User: What surface does this nanobody cover on its target, a CspA-family cold shock protein from Streptosporangiales?

Target: MSGEPVQGTVASWDDEAGWGVLVSPDVPGEVWAHFSAVRAEPGAFASLDPGESVLFTWEEAEQDGYAYRALDVRSAGRG

Starting nanobody: QVQLQESGGGLVQAGGSLRLSCAASGSSLIFDGMGWYRQAPGKQRELVAVIKYRSIEYADSVKGRFTISRDNAKNTVYLQMDSLRPEDTAVYYCNAIGYRKRDEEYWGQGTQVTVSS

Co-folded model of the target and the binder:
Amino acid sequence: MSGEPVQGTVASWDDEAGWGVLVSPDVPGEVWAHFSAVRAEPGAFASLDPGESVLFTWEEAEQDGYAYRALDVRSAGRG
Amino acid sequence: QVQLQESGGGLVQAGGSLRLSCAASGSSLIFDGMGWYRQAPGKQRELVAVIKYRSIEYADSVKGRFTISRDNAKNTVYLQMDSLRPEDTAVYYCNAIGYRKRDEEYWGQGTQVTVSS
């Protein structure tokens, strides 16, 4: 069920547990994201920062009370 | 229904290098950690290296010689093994730790590494 990547923002990120929530006007609800779906630069750990712009693919799936789950997340750069 | 497939094992001279790969396939590939264990004949299985969210742990016997890395886009973990010694001879097993540990730990079938002097 992955499709074209959408643009969004990291709404929250639990840096100890390695997960957070993404939002996008192109997704009808909050998107659960795990660090294992996050692309990292070589030598870096896969993490996100609240407020960060991201590109991501997603699917409809029950995950921890969320109806949507990220499949592949990458930073879209910061201003 | 997760499968782990190791590759990259073989015969190598002491002082040489090998790179092991472990690709995960199946549904719901959400892992809190991935790593490598090894077992030599007559010995207990021992941790070699594990990579988690923000931590990497190595066995003391391999620190400085082995490097673990993870490529999330490929669902693959690697073990770069440099400066190999005969005592590194073992079957190397890939391991994955399921989300929140209440899922399962998953194991590959193992790949043989043999280091000749």

Advisor: It covers exposed strand residues, notably the target's W32 and H34, a short helix carrying F35 and S36, and flanking loops bearing the acidic D15 and D64. Binder I30 and Y99 lie against the strands, binder D32 hydrogen-bonds to target H34, and binder Y53 and R54 meet the D15 loop. Numbering is sequential along each chain and follows no antibody scheme. Every structure and binding outcome here is computed rather than measured.

User: What does R54Y do in the first round?

Advisor: R54Y is expected to reduce affinity sharply. This CDR2 arginine forms a salt bridge with target D15, rests against F45 and hydrogen-bonds to S47. The variant cannot be placed reliably, but losing the positive charge opposite D15 is a plausible cause.

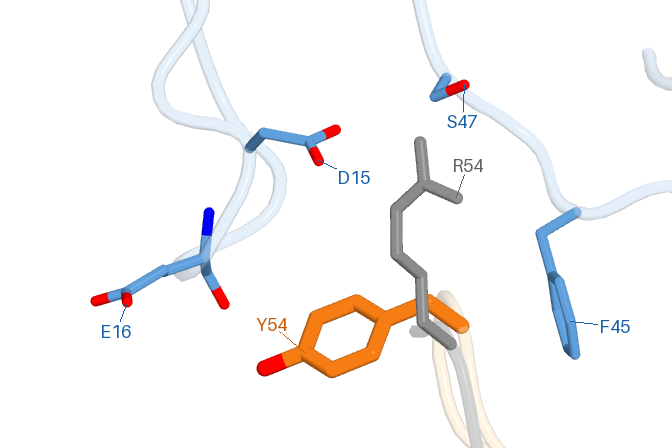
R54Y overlaid on the earlier pose, with the old side chain gray, the new one orange and target D15, E16, F45 and S47 blue. In every panel, a dashed line is a polar contact in that particular model; the discussion ignores those that don't recur across predictions.

User: And R54L?

Advisor: R54L comes out far behind in the prediction, again without a dependable pose. Leucine could in principle cover target F45 but cannot pair with D15, which suggests that hydrophobic contact alone is insufficient here.

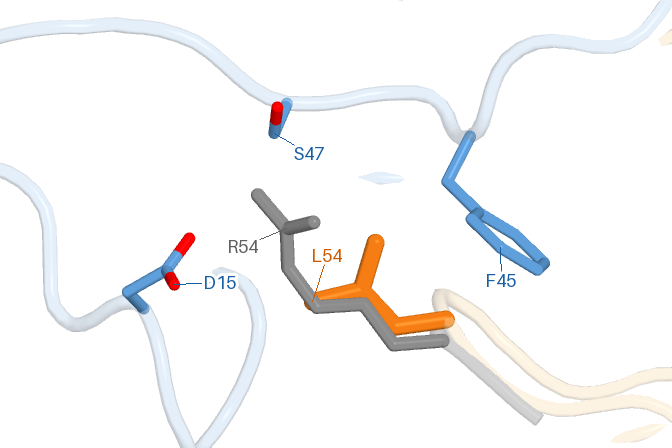
R54L overlaid on the earlier pose, near target D15, F45 and S47.

User: What about Y99D in CDR3?

Advisor: Y99D is expected to reduce affinity. The tyrosine lies against target W32, H34 and D64, and hydrogen-bonds to D64. The variant's placement is uncertain, but aspartate would bring a negative charge close to that acid, probably repelling it.

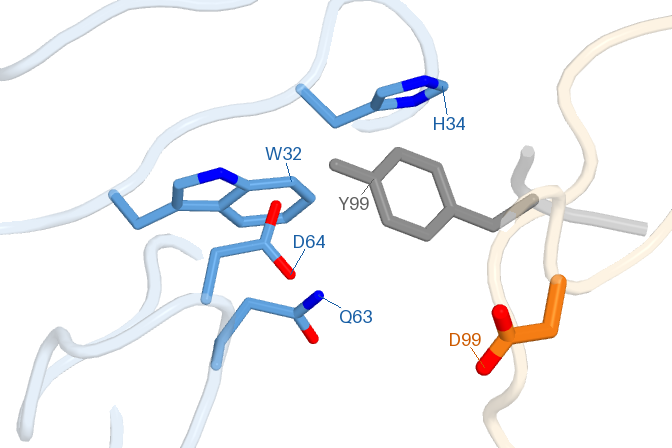
Y99D overlaid on the earlier pose, near target W32, H34, Q63 and D64.

User: How does I30L+F31Y+R54G fare?

Advisor: It falls far behind in the prediction. In CDR1, I30 sits against target W32, H34 and R69, while binder F31 only grazes target H34, F35 and S36. No trustworthy pose emerges. Glycine cannot keep the salt bridge to target D15, though the three effects cannot be separated.

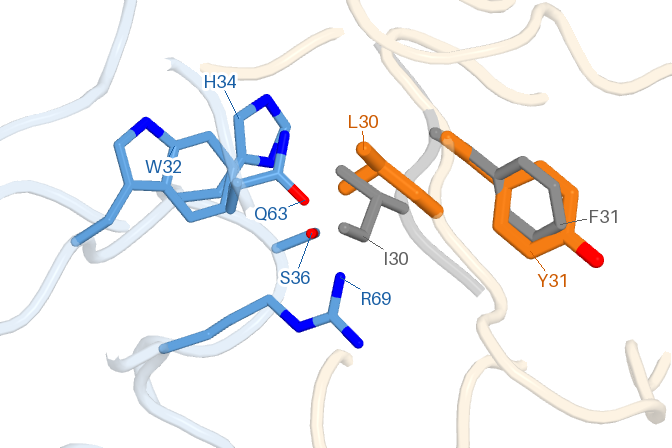
I30L and F31Y overlaid on the earlier pose, near target W32, H34, S36 and R69.

User: And I30H+Y53S+Y99P?

Advisor: This combination is expected to reduce affinity greatly, and its pose is unresolved. Binder Y53 hydrogen-bonds to target W13 and D15 and nestles against D15, E16, G18, F35 and S47. Serine is probably too small to fill that space, and two residues covering target W32 change at the same time.

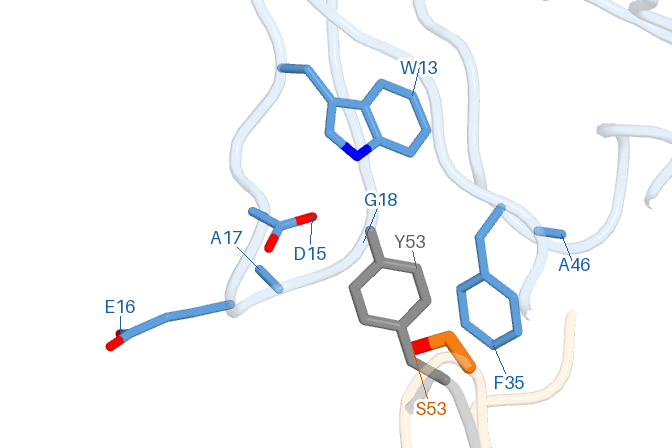
Y53S overlaid on the earlier pose, near target W13, D15, G18 and F35.

User: What happens with I30L+F31Y+K101N?

Advisor: It comes out behind in the prediction. Binder L30 keeps target W32 and H34 but loses R69, and binder D32 loses its hydrogen bond to target H34. Binder Y31 stays peripheral, and position 101 in CDR3 has no consistent contact before or after. A poorer CDR1 fit may be responsible.

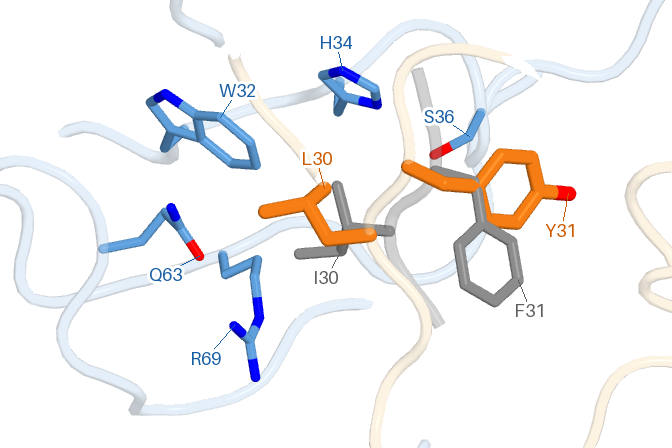
I30L and F31Y beside target W32, H34, S36 and R69.

User: What does Y53D do alone?

Advisor: Y53D is expected to reduce affinity severely, so the starting design remains the current lead. There is no reliable pose to inspect. Aspartate removes the ring lying against target G18 and F35 and would put an acid beside D15 and E16, and both changes probably hurt.

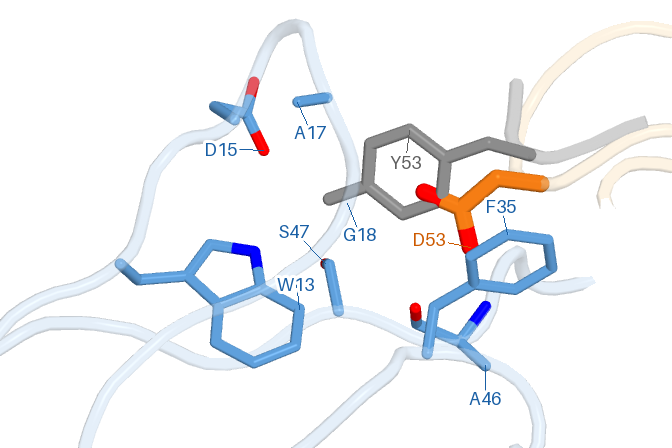
Y53D overlaid on the earlier pose, near target W13, D15, G18 and F35.

User: How about S28T+I30F+K101P?

Advisor: It comes out ahead in the prediction, and all three substitutions enter the current lead. Binder F30 retains target W32, H34 and R69 and adds A37. Two previously detached binder positions now make glancing contact: T28 with target E59, R69 and L71, and P101 with target Q63. The backbones of binder F31 and R100 gain hydrogen bonds to target S36 and Q63 respectively, and binder Y53 reaches target A17. A phenyl ring plausibly suits the aromatic patch, but none of the three substitutions is tested alone.

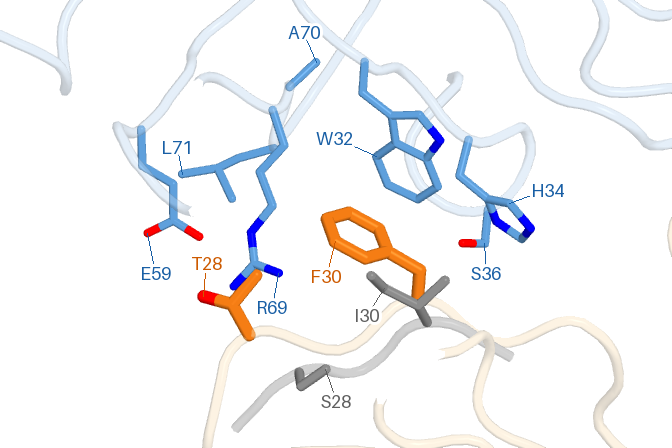
I30F and S28T beside target W32, H34, E59, R69 and L71.

User: What follows from T28S+F31Y+D32F?

Advisor: The prediction puts it far behind the current lead, with no settled pose. Phenylalanine cannot reproduce the side-chain hydrogen bonding of binder D32, whose partner is target H34, and it may crowd the site. The bond from binder F31's backbone to target S36 and the light contacts of binder T28 could also suffer.

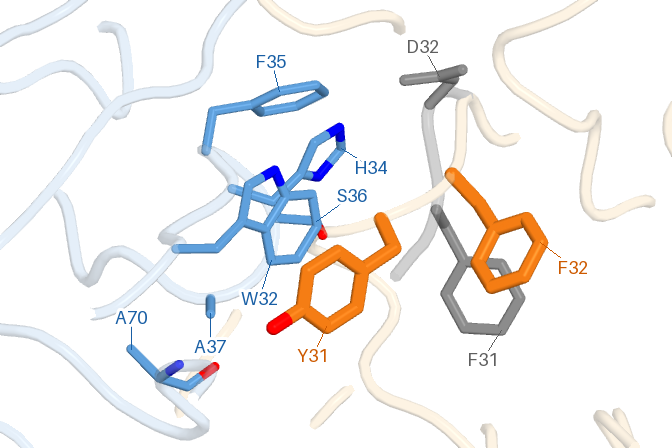
F31Y and D32F overlaid on the earlier pose, near target H34, F35, S36 and A37.

User: And F30I+Y53P+P101V?

Advisor: That set is expected to reduce affinity substantially, and the binder cannot be positioned with confidence. It drops two substitutions in the current lead and removes the tyrosine that sits between the target's D15 loop and F35. Proline might also distort CDR2.

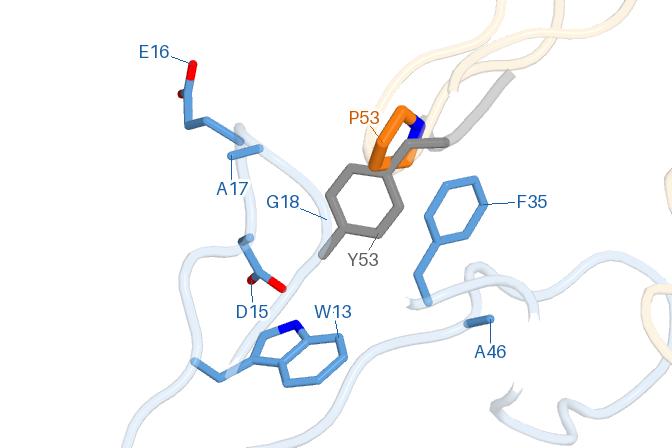
Y53P with target W13, D15, G18 and F35.

User: What does R102S change?

Advisor: R102S comes out about level in the prediction and is not carried forward. Neither arginine nor serine at this CDR3 position touches the target consistently, which probably explains the indifference.

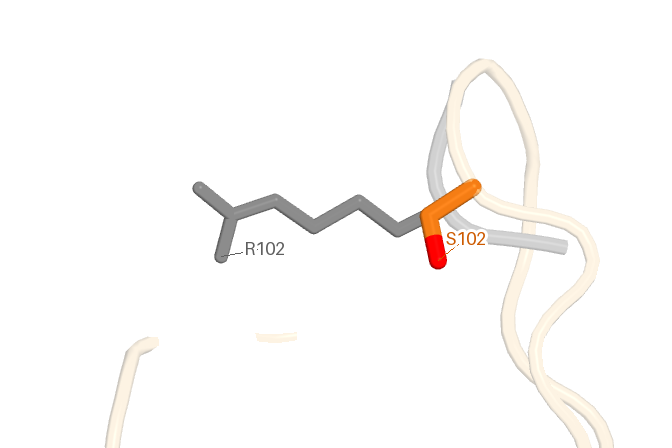
R102S, with no target residue close enough to be drawn.

User: What about F30E+D32F+P101N?

Advisor: A large reduction in affinity is expected, and the variant's position on the target is uncertain. Glutamate replaces the ring lying against target W32, H34, A37 and R69, while binder position 32 again gives up the side chain that hydrogen-bonds to target H34. Binder P101 only brushes target Q63, so the CDR1 substitutions seem the likelier causes, though neither is isolated.

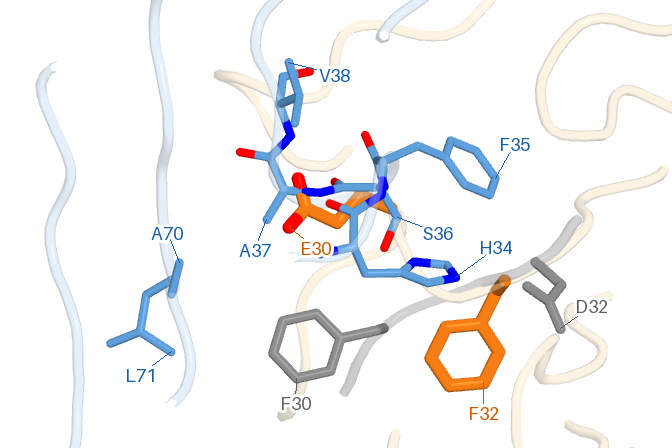
F30E and D32F overlaid on the earlier pose, near target H34, F35, S36 and A37.

User: How does Y53I compare?

Advisor: Y53I is expected to reduce affinity. Isoleucine still touches target A17, G18 and F35 but loses the hydrogen bonds to W13 and D15 and the packing against D15, E16 and S47. Binder R54 loses its salt bridge to target D15, and binder F30 and F31 lose their links to target A37 and S36. New contacts from binder I56 to target F45 and binder R70 to target F35 apparently do not compensate. A branched side chain may seat this loop less well than a flat ring.

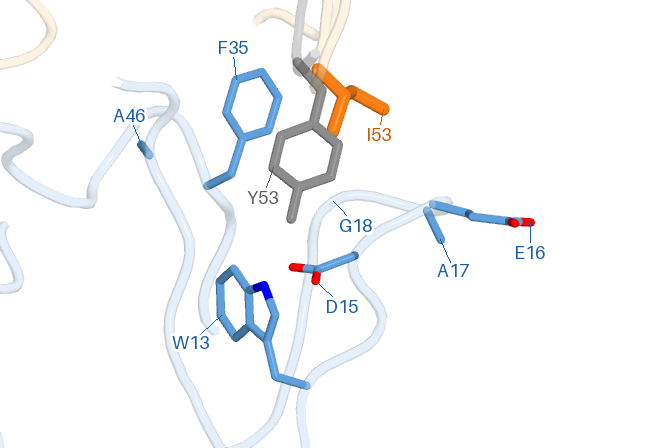
Y53I beside target W13, D15, A17, G18 and F35.

User: What does Y99S do?

Advisor: Y99S is expected to enhance affinity, and it joins the current lead. Serine stays against target W32, gives up the tyrosine's contacts with H34 and D64, and hydrogen-bonds to Q63 instead. Binder R54 gains a hydrogen bond to the backbone of target D15, while binder R70 and P101 settle against target F35 and D64 respectively. Binder F30, F31 and Y53 lose their respective links to target A37, S36 and S47. Given the result for aspartate, a small, uncharged polar side chain may let CDR3 fit the target's acidic loop without repulsion.

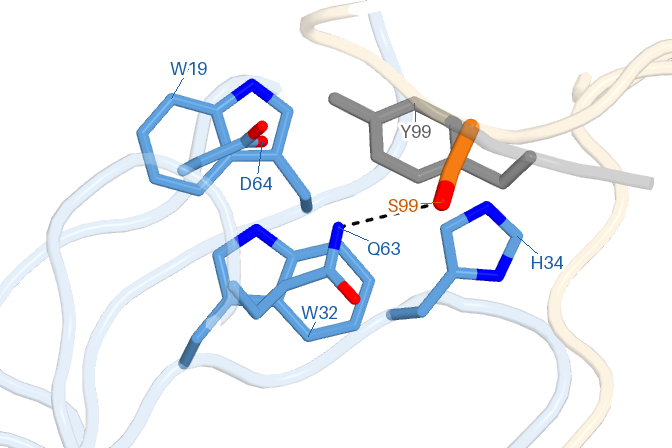
Y99S beside target W32, H34, Q63 and D64.

User: And L29F+F30L+P101L?

Advisor: It comes out far behind in the prediction. All three positions keep their partners: binder 29 skims target S36, binder 30 meets target W32, H34 and R69, and binder 101 rests on target D64. Elsewhere, binder S99 leaves target W32 and the backbone of binder R100 loses its bond to target Q63, while binder Y53 gains one to the backbone of target A46. Leucine may cover the aromatic patch less well than phenylalanine, but these modest shifts do not explain so large a drop.

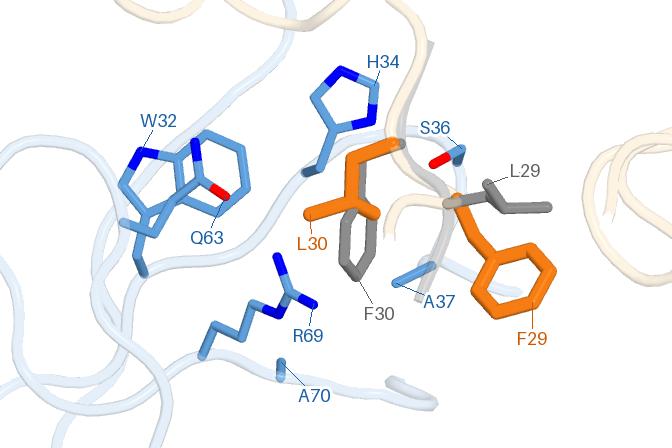
F30L and L29F beside target W32, H34, S36 and R69.

User: How does Y53F+R54K+P101K fare?

Advisor: The prediction places it ahead, and it becomes the current lead. Lacking a hydroxyl, binder F53 loses the hydrogen bonds to target W13 and D15. It also leaves target E16, but stays against D15, G18 and F35 and adds A46 and S47. Binder K54 keeps the salt bridge to target D15 and the contact with F45, though not the bond to the D15 backbone. The restored binder K101 rests on target D64 and hydrogen-bonds to it through its own backbone. Binder R100 trades its bond to target Q63 for a salt bridge and a hydrogen bond with E62, while approaching the like-charged target R69. No substitution can be credited alone, but the ring at 53 and the positive charge at 54 appear to be the features that count in CDR2.

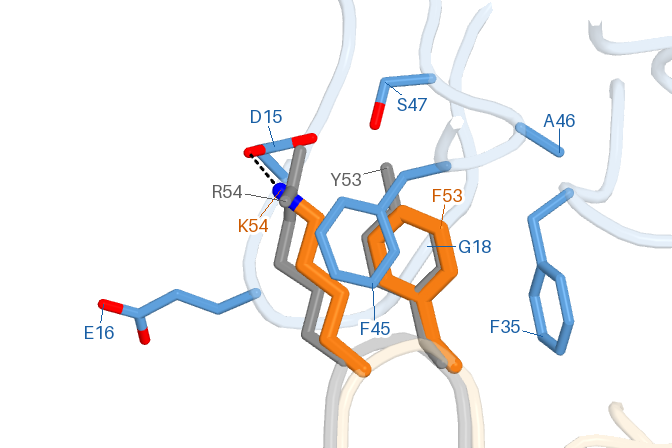
Y53F and R54K beside target D15, G18, F35, F45, A46 and S47.

User: Which design is best overall?

Advisor: The current lead, which amounts to S28T+I30F+Y53F+R54K+Y99S, with position 101 back at lysine. It comes out far ahead of the starting design in the prediction, although confidence in its modelled interface is only moderate.

Final nanobody: QVQLQESGGGLVQAGGSLRLSCAASGSTLFFDGMGWYRQAPGKQRELVAVIKFKSIEYADSVKGRFTISRDNAKNTVYLQMDSLRPEDTAVYYCNAIGSRKRDEEYWGQGTQVTVSS

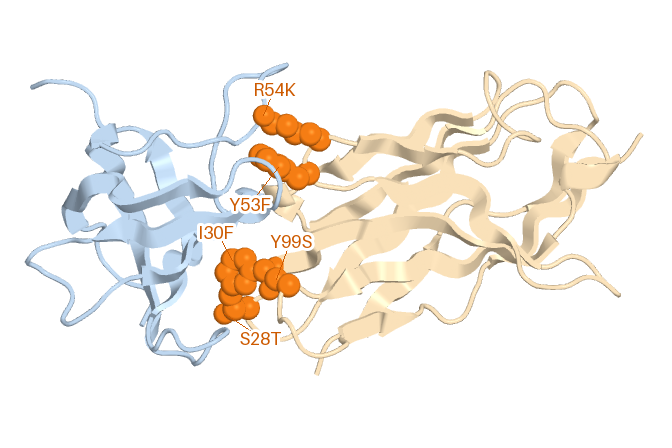
The whole final complex, with the target pale blue, the binder pale orange and the side chains that differ from the start as orange spheres.

User: What does this target want from a binder?

Advisor: In CDR2, the predictions favor an aromatic ring at 53, between the target's D15 loop and F35, and a long, positive side chain at 54 that pairs with target D15 and lies against F45. In CDR1, they favor phenylalanine at 30 over target W32, H34 and R69, and aspartate at 32 bonding to target H34, although that evidence comes only from combined substitutions. In CDR3, they favor a small, neutral serine at 99, followed by basic residues at 100 and 101 along target E62 and D64. Binder position 102 seems to matter little.

The predictions disfavor aspartate at binder 53 or 99, where it would face the target's own acids, as well as losing the ring at 53 or the charge at 54. Combinations with leucine at binder 30, tyrosine at 31 or phenylalanine at 32 also consistently come out behind.